A flat, mostly greasy groove edged with positive charge poses an awkward problem for a small binder. Its nonpolar floor rewards oily side chains, its arginines and lysines call for acids, and an exposed strand edge offers backbone groups that want hydrogen-bonding partners. A binder has to meet all three demands with one small surface. The target here is the HTH LytTR-type domain-containing protein from Bacteroidota; LytTR domains are best known as DNA-binding modules of bacterial regulators. The binder is a 70-residue miniprotein. Every structure and every affinity verdict below is a computed prediction, with no laboratory binding measurement behind it.

Target sequence: MKPVETGDQPVEYIFAGGMSFRYLNMLLNEELTIMRRKDTGSGEIPDAGKRILVRKGREFMVIRYEDVAYFFIENGVSYLIDAKSHCKYIMAQPLRNIELTVNSKYFFRVTKKYLVNINAVVKFRPMKKGKLEVQLSPDPKEAVVISQLKAGTFKRWLMEN

Starting binder sequence: DEDDEEDEAAGGYNSADYRGLSPAQRIRVDLLYFHTSLELYAALAPPDSPGARLARALIPIVEEELKKYQ

The predicted pose of the binder on its target:
Amino acid sequence: MKPVETGDQPVEYIFAGGMSFRYLNMLLNEELTIMRRKDTGSGEIPDAGKRILVRKGREFMVIRYEDVAYFFIENGVSYLIDAKSHCKYIMAQPLRNIELTVNSKYFFRVTKKYLVNINAVVKFRPMKKGKLEVQLSPDPKEAVVISQLKAGTFKRWLMEN
Amino acid sequence: DEDDEEDEAAGGYNSADYRGLSPAQRIRVDLLYFHTSLELYAALAPPDSPGARLARALIPIVEEELKKYQ
Repeated sequence: MKPVETGDQPVEYIFAGGMSFRYLNMLLNEELTIMRRKDTGSGEIPDAGKRILVRKGREFMVIRYEDVAYFFIENGVSYLIDAKSHCKYIMAQPLRNIELTVNSKYFFRVTKKYLVNINAVVKFRPMKKGKLEVQLSPDPKEAVVISQLKAGTFKRWLMEN
Repeated sequence: DEDDEEDEAAGGYNSADYRGLSPAQRIRVDLLYFHTSLELYAALAPPDSPGARLARALIPIVEEELKKYQ
């Protein structure tokens, strides 16, 4: 059987080619989301007590969303940074899906690569063309620059929350 | 915003960053996500469920495949 670039594929193609892993991961994350919602007893996840299960070596640990400094993308992979330990943990889903899950009162998508807890914002400074450079804690590995289009919304978000 | 249209059409991955990767790097990303999802699913699903058993069986296969990509 010859593989196709996208869509459902045979098991052999999936493990040899890798392209169908995105689809399988999407299905798995839908199921994980359902399991998390069933635990809360509703389709909404309250701010208090909301948690993320992450893997630490051969063990699992639970991180509260309030204890996440930011989520970010590195080499195509989504991660979170723990605000207390500064440890990096892999996320099982793309940043867009994480953004739809978190409370926008506390998290803001500052760039295509960064979804930031308000408590992680240290300061910002204006840049040319209406952009903002944002300093986060802990420090990210690259500069975080908010576009002119988002700058106003970012400032309002900071002031109102 | 300049790239938002293409990113959203890519099926839920971090598509702008992902498209900048080599084919081998893309496969590695796909495998890392799948591995992470399998581990989480096996931990959260009922332990004797068919899904949990399948996830546990797939984990070592995915781990072996990851070795090919660093």

In the starting model, the binder's second helix does most of the work. Its Phe34, Leu38, Leu40, Tyr41 and Leu44 cover the target's Phe21, Leu24, Leu28, Leu32, Met35, Leu53 and Phe60. Binder Glu39 sits against target Arg55, and binder Tyr33 hydrogen-bonds to Ser78 and to the backbone of Gly76 and Ser78. On the first helix, binder Asn14 and Asp17 reach the strand edge near Gly76. This design is the first running best.

The first variant is L31S/L44N, with both swaps on the second helix. Binder Leu31 touches target Phe21, while Leu44 lies against Met35 and Leu53. The pair is expected to reduce affinity. The model gives no reliable placement for the variant, so its new contacts can't be read. A likely reason is that polar side chains are poor replacements for leucines on a nonpolar surface, though the two swaps can't be separated. The running best stays as it is.

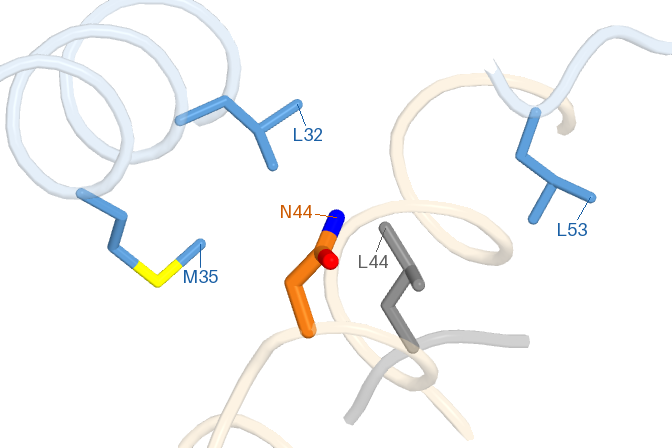
Close-up of L44N beside target Leu32, Met35 and Leu53, with the old side chain in gray, the new one in orange and the target's residues in blue. Throughout, dashed lines are the polar contacts of just the one model drawn; the description keeps to bonds found in a majority of the models.

V29W/Y41F also works along the second helix. Binder Val29 rests on target Val77, and Tyr41 covers Leu28, Glu31 and Leu32. Together the swaps are expected to reduce affinity, and the starting design is kept. The variant's pose is again uncertain. Tryptophan is much bulkier than valine and may not fit at Val77, but nothing here shows which swap does the harm.

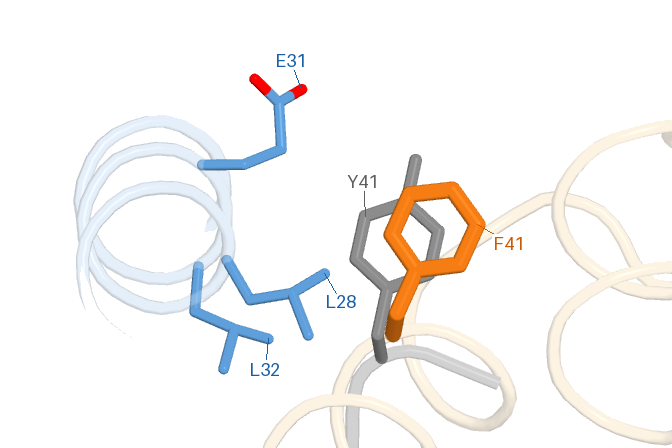
Close-up of Y41F, laid onto the earlier design's pose, beside target Leu28, Glu31 and Leu32.

F34I changes a residue in the middle of the greasy patch, where binder Phe34 touches target Phe21, Leu24 and Leu28. Affinity is expected to stay about level, so the swap is not carried forward. Ile34 keeps all three contacts and adds Asn25, which suggests that a branched aliphatic side chain can stand in for the aromatic ring.

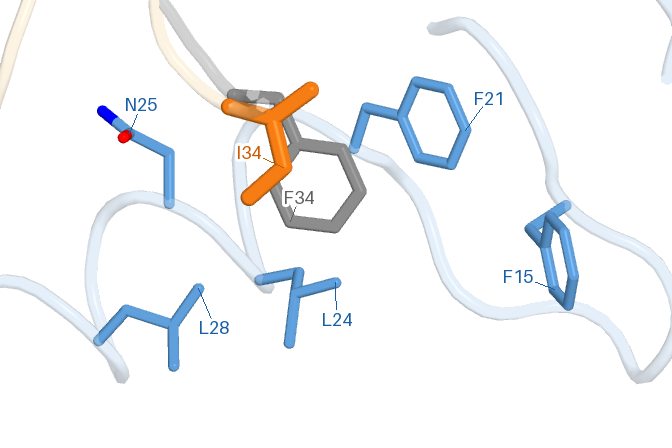
Close-up of F34I beside target Phe15, Phe21, Leu24, Asn25 and Leu28.

E8A trims an acid in the binder's N-terminal loop that has only a glancing contact with target Arg96. No real change in affinity is expected, and the running best stands. Ala8 grazes the same arginine, so the acid was probably contributing little there.

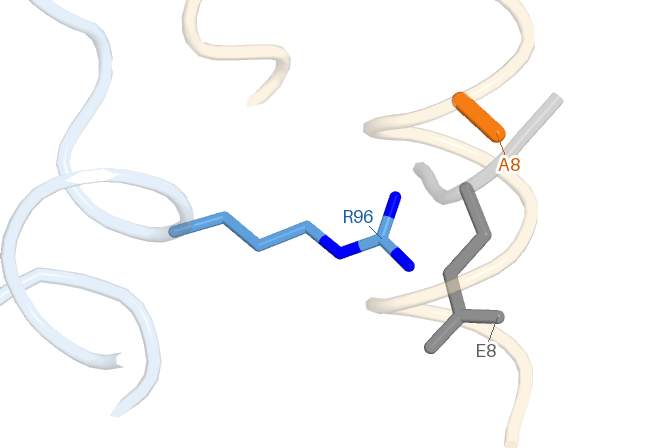
Close-up of E8A beside target Arg96.

E8L/F34L returns to both of those positions at once, starting again from Glu8 near Arg96 and Phe34 on Phe21, Leu24 and Leu28. This variant is expected to enhance affinity, and both swaps are carried forward. Leu8 has no lasting contact with the target, and Leu34 keeps Phe21 and Leu24 but gives up Leu28. Elsewhere, binder Tyr18 gains a hydrogen bond and Asp30 a salt bridge, both to target Arg22, while Thr36 loses its contact with Ile90. The new links to Arg22 may help, but the gain can't be assigned to either swap.

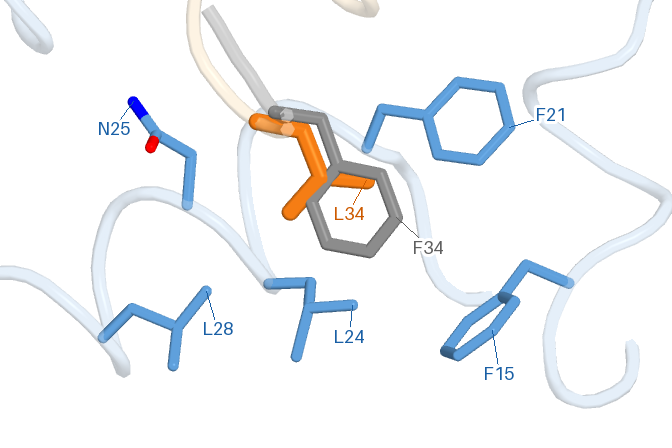
Close-up of F34L beside target Phe15, Phe21, Leu24, Asn25 and Leu28.

A16E places an acid on the first helix, where binder Ala16 already lies against target Lys112. It is expected to enhance affinity greatly, and Glu16 joins the running best. The new side chain forms a salt bridge with Lys112, a natural match of opposite charges. The binder also shifts: Tyr13 now meets target Met26, while Asp17 gives up its hydrogen bonds to the backbone of Asn75 and Gly76. The salt bridge seems to outweigh that loss.

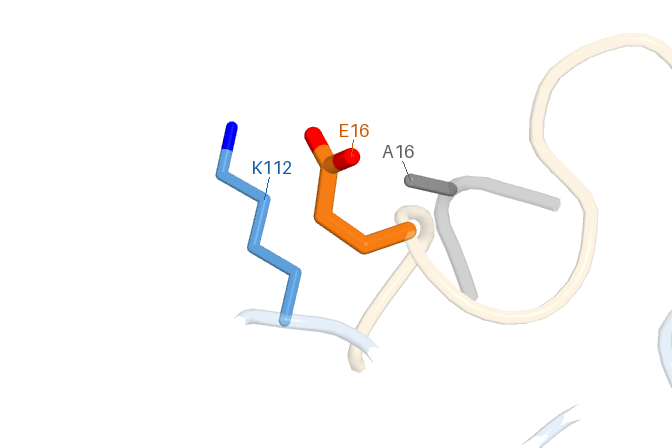
Close-up of A16E beside target Lys112.

E39K reverses the charge of a second-helix residue that sits on target Arg55. The swap is expected to reduce affinity greatly, and Glu39 is retained. Lys39 still touches Arg55 and also reaches Phe60, so contact as such is not lacking. The likelier trouble is a positive charge set beside another positive charge.

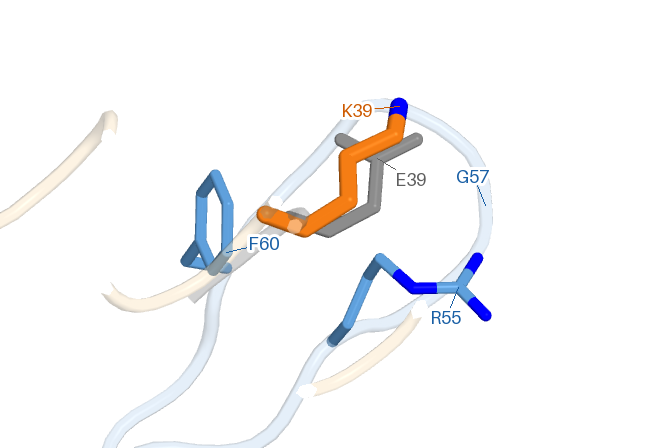
Close-up of E39K beside target Arg55, Gly57 and Phe60.

Y13W enlarges an aromatic residue in the loop before the first helix, where Tyr13 touches target Met26. A large reduction in affinity is expected, and the running best is unchanged. Trp13 lands on Arg22 instead, and the whole binder moves. The contacts alone don't account for so large a loss, though the bigger ring may be what disturbs the pose.

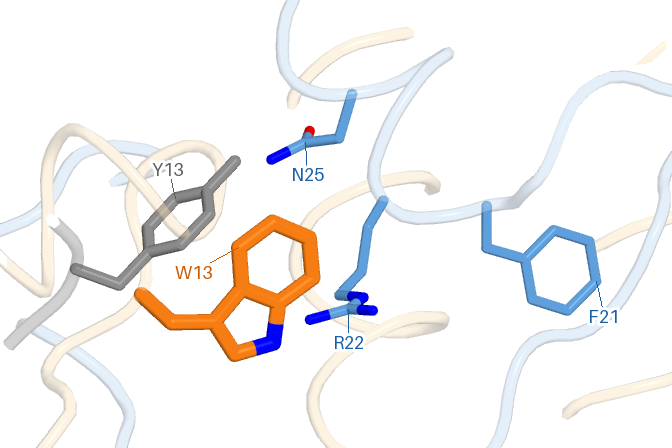
Close-up of Y13W, with the old binder laid onto the new pose, beside target Phe21, Arg22 and Asn25.

I27M/A45L alters two positions with modest roles: binder Ile27 touches target Phe21, and Ala45 only brushes Met35. Even so, the pair is expected to reduce affinity greatly, and neither swap is kept. The variant has no dependable pose, and the earlier contacts don't explain the size of the drop.

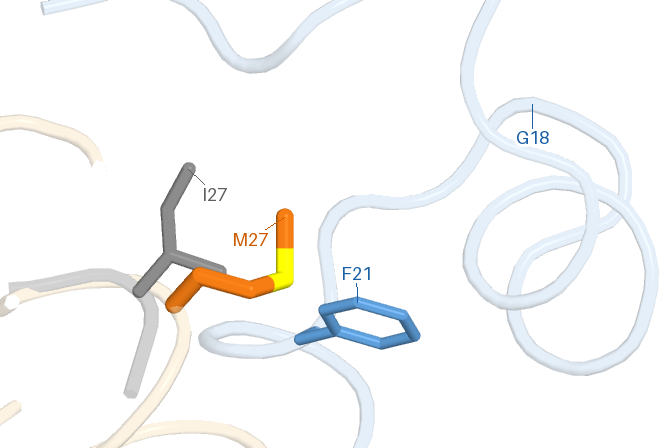
Close-up of I27M beside target Gly18 and Phe21.

E16A/L34F takes two carried-forward positions back to their original residues. Glu16 holds Lys112 through its salt bridge, and Leu34 touches Phe21 and Leu24. This variant is expected to reduce affinity greatly and is set aside. Phe34 regains Leu28 and adds Asn25, but Ala16 no longer has a lasting contact with the target, and the pose shifts. Losing the charge pairing is a plausible cause, although this pair alone doesn't isolate it.

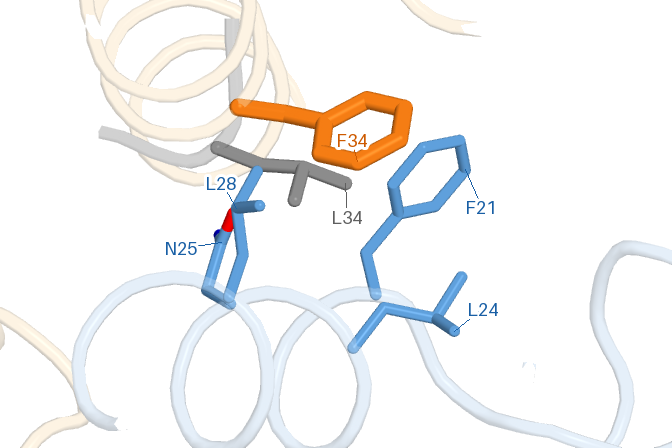
Close-up of L34F beside target Phe21, Leu24, Asn25 and Leu28.

T36I/L40Q changes two second-helix residues. Binder Thr36 touches target Ala92, and Leu40 nestles among Leu32, Leu53, Val54 and Phe60. The expected result is a large reduction in affinity, so both original residues stay. The pose can't be trusted. A polar glutamine among those nonpolar neighbors is a reasonable suspect, but the part played by T36I is unknown.

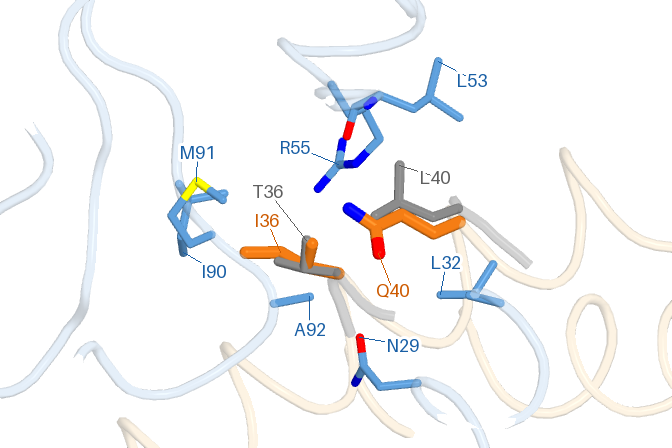
Close-up of T36I and L40Q, laid onto the earlier design's pose, beside target Asn29, Leu32, Leu53, Arg55, Ile90, Met91 and Ala92.

Y13D/V29T exchanges the loop tyrosine on Met26 for an acid, and the valine on Gly76 and Val77 for a threonine. The combination is expected to enhance affinity, and both swaps enter the running best. Thr29 keeps Val77 and hydrogen-bonds to the backbone of Gly76, while Asp13 only skims Arg96. Binder Asn14 gains a hydrogen bond to Asn97, and both Asn14 and Asp17 now touch Pro94. In exchange, Tyr33 loses its hydrogen bond to the backbone of Gly76, and Leu44 loses Met35. Threonine's hydroxyl suits a strand edge, but the credit can't be divided between the swaps.

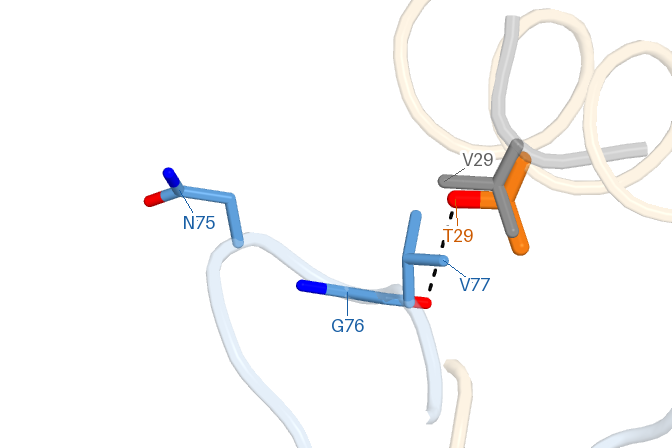
Close-up of V29T beside target Asn75, Gly76 and Val77.

I27Y/D30Y puts two tyrosines on the second helix. Binder Ile27 merely grazes target Pro10, whereas Asp30 forms a salt bridge with Arg22. Affinity is expected to fall greatly, and the running best holds. No trustworthy pose emerges. Removing the acid that faces Arg22 probably hurts, but the two swaps are never tested apart.

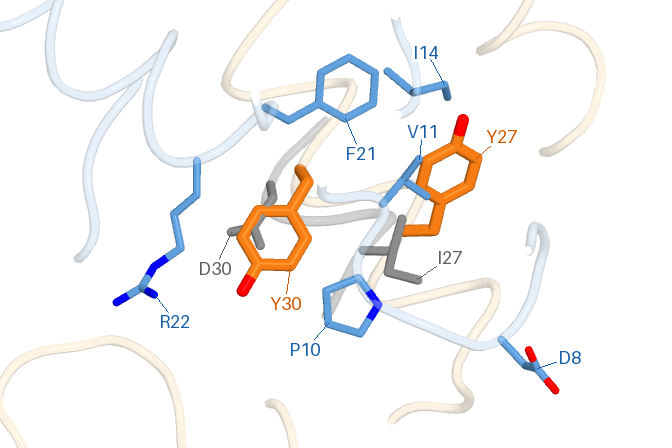
Close-up of I27Y and D30Y beside target Asp8, Pro10, Val11, Ile14, Phe21 and Arg22.

Y18D replaces the first-helix tyrosine that lies on target Arg22. The swap is expected to reduce affinity, and Tyr18 stays. Although Asp18 carries the opposite charge to Arg22, it makes only slight contact with it. Hydrogen bonds from Asn14 to Asn97 and from Thr29 to the backbone of Gly76 also disappear. The short acid probably can't replace the tyrosine's broad surface.

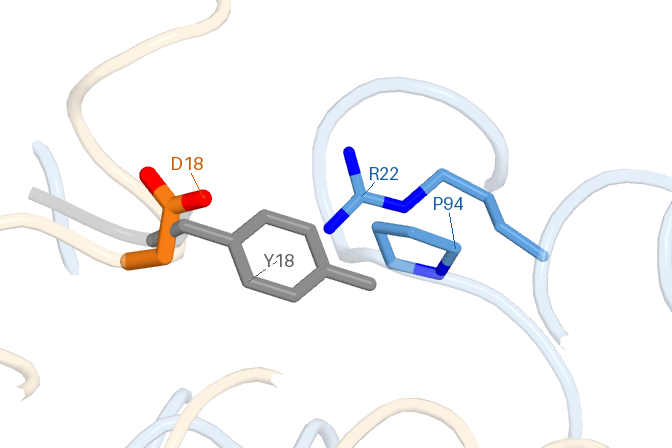
Close-up of Y18D beside target Arg22 and Pro94.

E16A, now on its own, removes the acid paired with Lys112. It is expected to reduce affinity greatly, and Glu16 is kept. Ala16 only just reaches Lys112, and the pose shifts, costing Asn14 its hydrogen bond to Asn97 and Asp17 its hydrogen bond to the backbone of Leu95. New links to Lys131 and Arg109 don't make up the difference. The lost charge pairing is the simplest explanation.

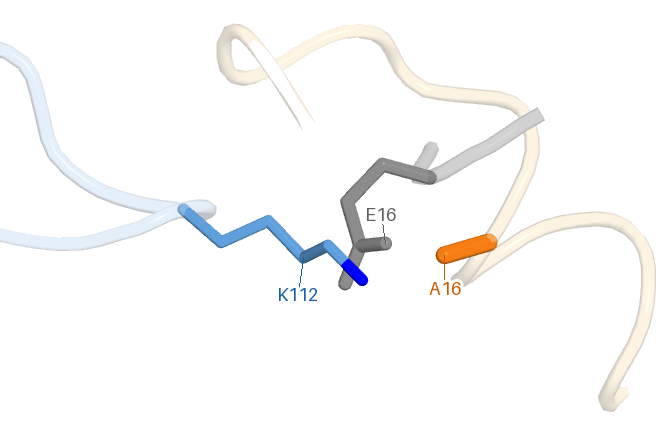
Close-up of E16A beside target Lys112.

Y18R/E39Y alters two residues that face arginines: binder Tyr18 on Arg22 and Glu39 on Arg55. The pair is expected to reduce affinity greatly and goes no further. Arg18 brings a second positive charge up to Arg22. Tyr39 touches Arg55 and Phe60 and hydrogen-bonds to Arg58, but it lacks the acid's charge. Either change could be costly, and the pose shifts as well.

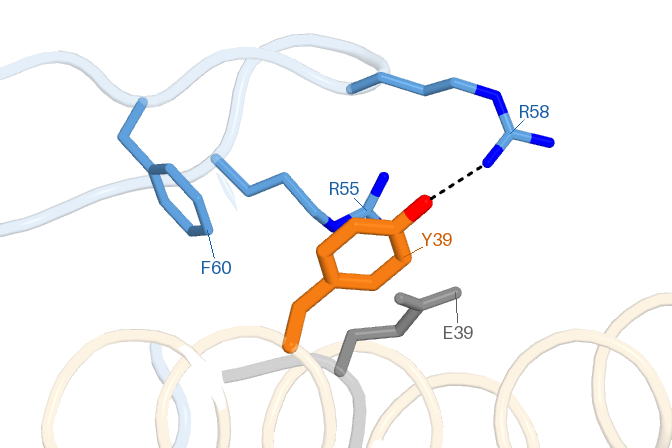
Close-up of E39Y beside target Arg55, Arg58 and Phe60.

R26K/E39K combines a mild swap with a charge reversal. Binder Arg26 scarcely meets target Arg22, while Glu39 sits on Arg55. A large reduction in affinity is expected, and neither swap is adopted. Lys26 finds no lasting contact, and Lys39 again lies on Arg55 and Phe60. Since E39K alone is also predicted to be very costly, the repeated clash of like charges is the likelier cause.

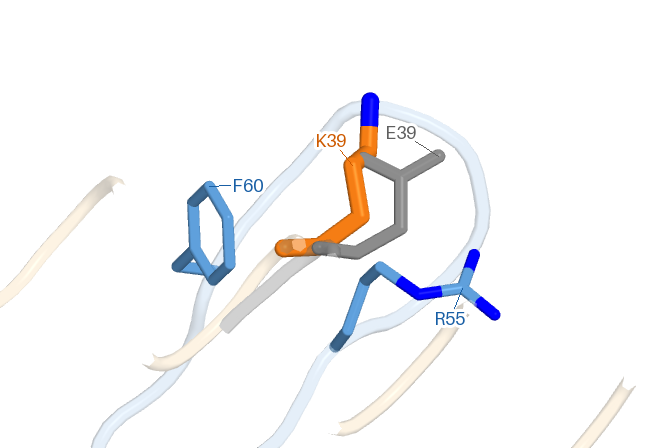
Close-up of E39K beside target Arg55 and Phe60.

Y41K changes a second-helix tyrosine that spans target Leu28, Glu31, Leu32 and Met35. The swap is expected to reduce affinity, and Tyr41 remains. Lys41 does form a salt bridge with Glu31, but it loses Leu32 and Met35. One new charge pair apparently doesn't repay the lost nonpolar contact.

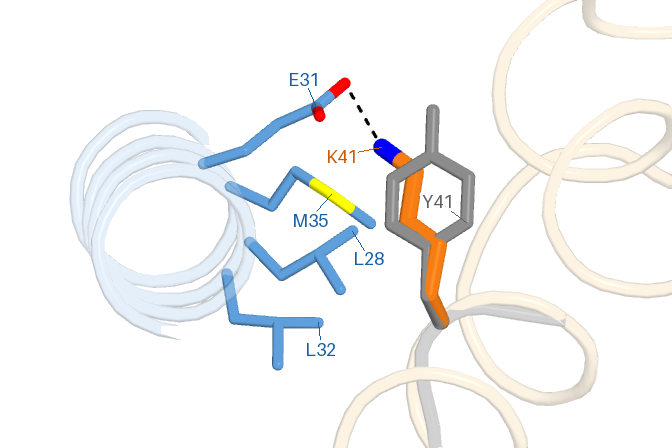
Close-up of Y41K beside target Leu28, Glu31, Leu32 and Met35.

The best design overall is therefore the starting binder with E8L, Y13D, A16E, V29T and F34L, and its affinity is expected to be far above that of the start.

Final binder sequence: DEDDEEDLAAGGDNSEDYRGLSPAQRIRTDLLYLHTSLELYAALAPPDSPGARLARALIPIVEEELKKYQ

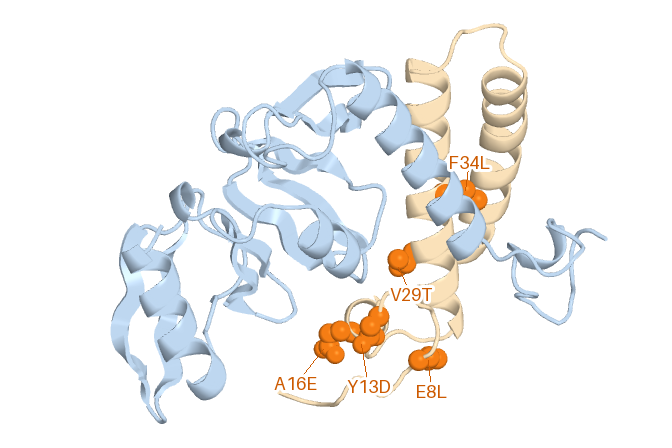
The whole final complex, with the target in pale blue, the binder in pale orange and the side chains that differ from the start as orange spheres.

The predictions favor a binder that matches each part of this site with its own chemistry. The clearest lesson is at position 16, where an acid facing Lys112 brings a large expected gain when added and a large expected loss when removed. Position 39 also favors an acid, beside Arg55; lysine there is predicted to be very costly even as a single swap. Position 30 probably wants its acid too, opposite Arg22, though it was changed only alongside position 27.

On the greasy floor, positions 40 and 44 appear to want leucine against Leu53 and its nonpolar neighbors, with the caution that their polar replacements were tried only in pairs. Position 34 is more forgiving: isoleucine matches phenylalanine, and leucine belongs to a favorable pair. Tyrosine is favored at 41, where it spans Leu28 to Met35, and at 18, where it covers Arg22.

At the strand edge, threonine at 29 looks well suited to the backbone of Gly76, and Tyr33 keeps its hydrogen bonds to Ser78, though Thr29's benefit is not separated from that of Asp13. What the predictions advise against is positive charge near Arg55, tryptophan at position 13, and giving up broad nonpolar or aromatic contact for a single new charge.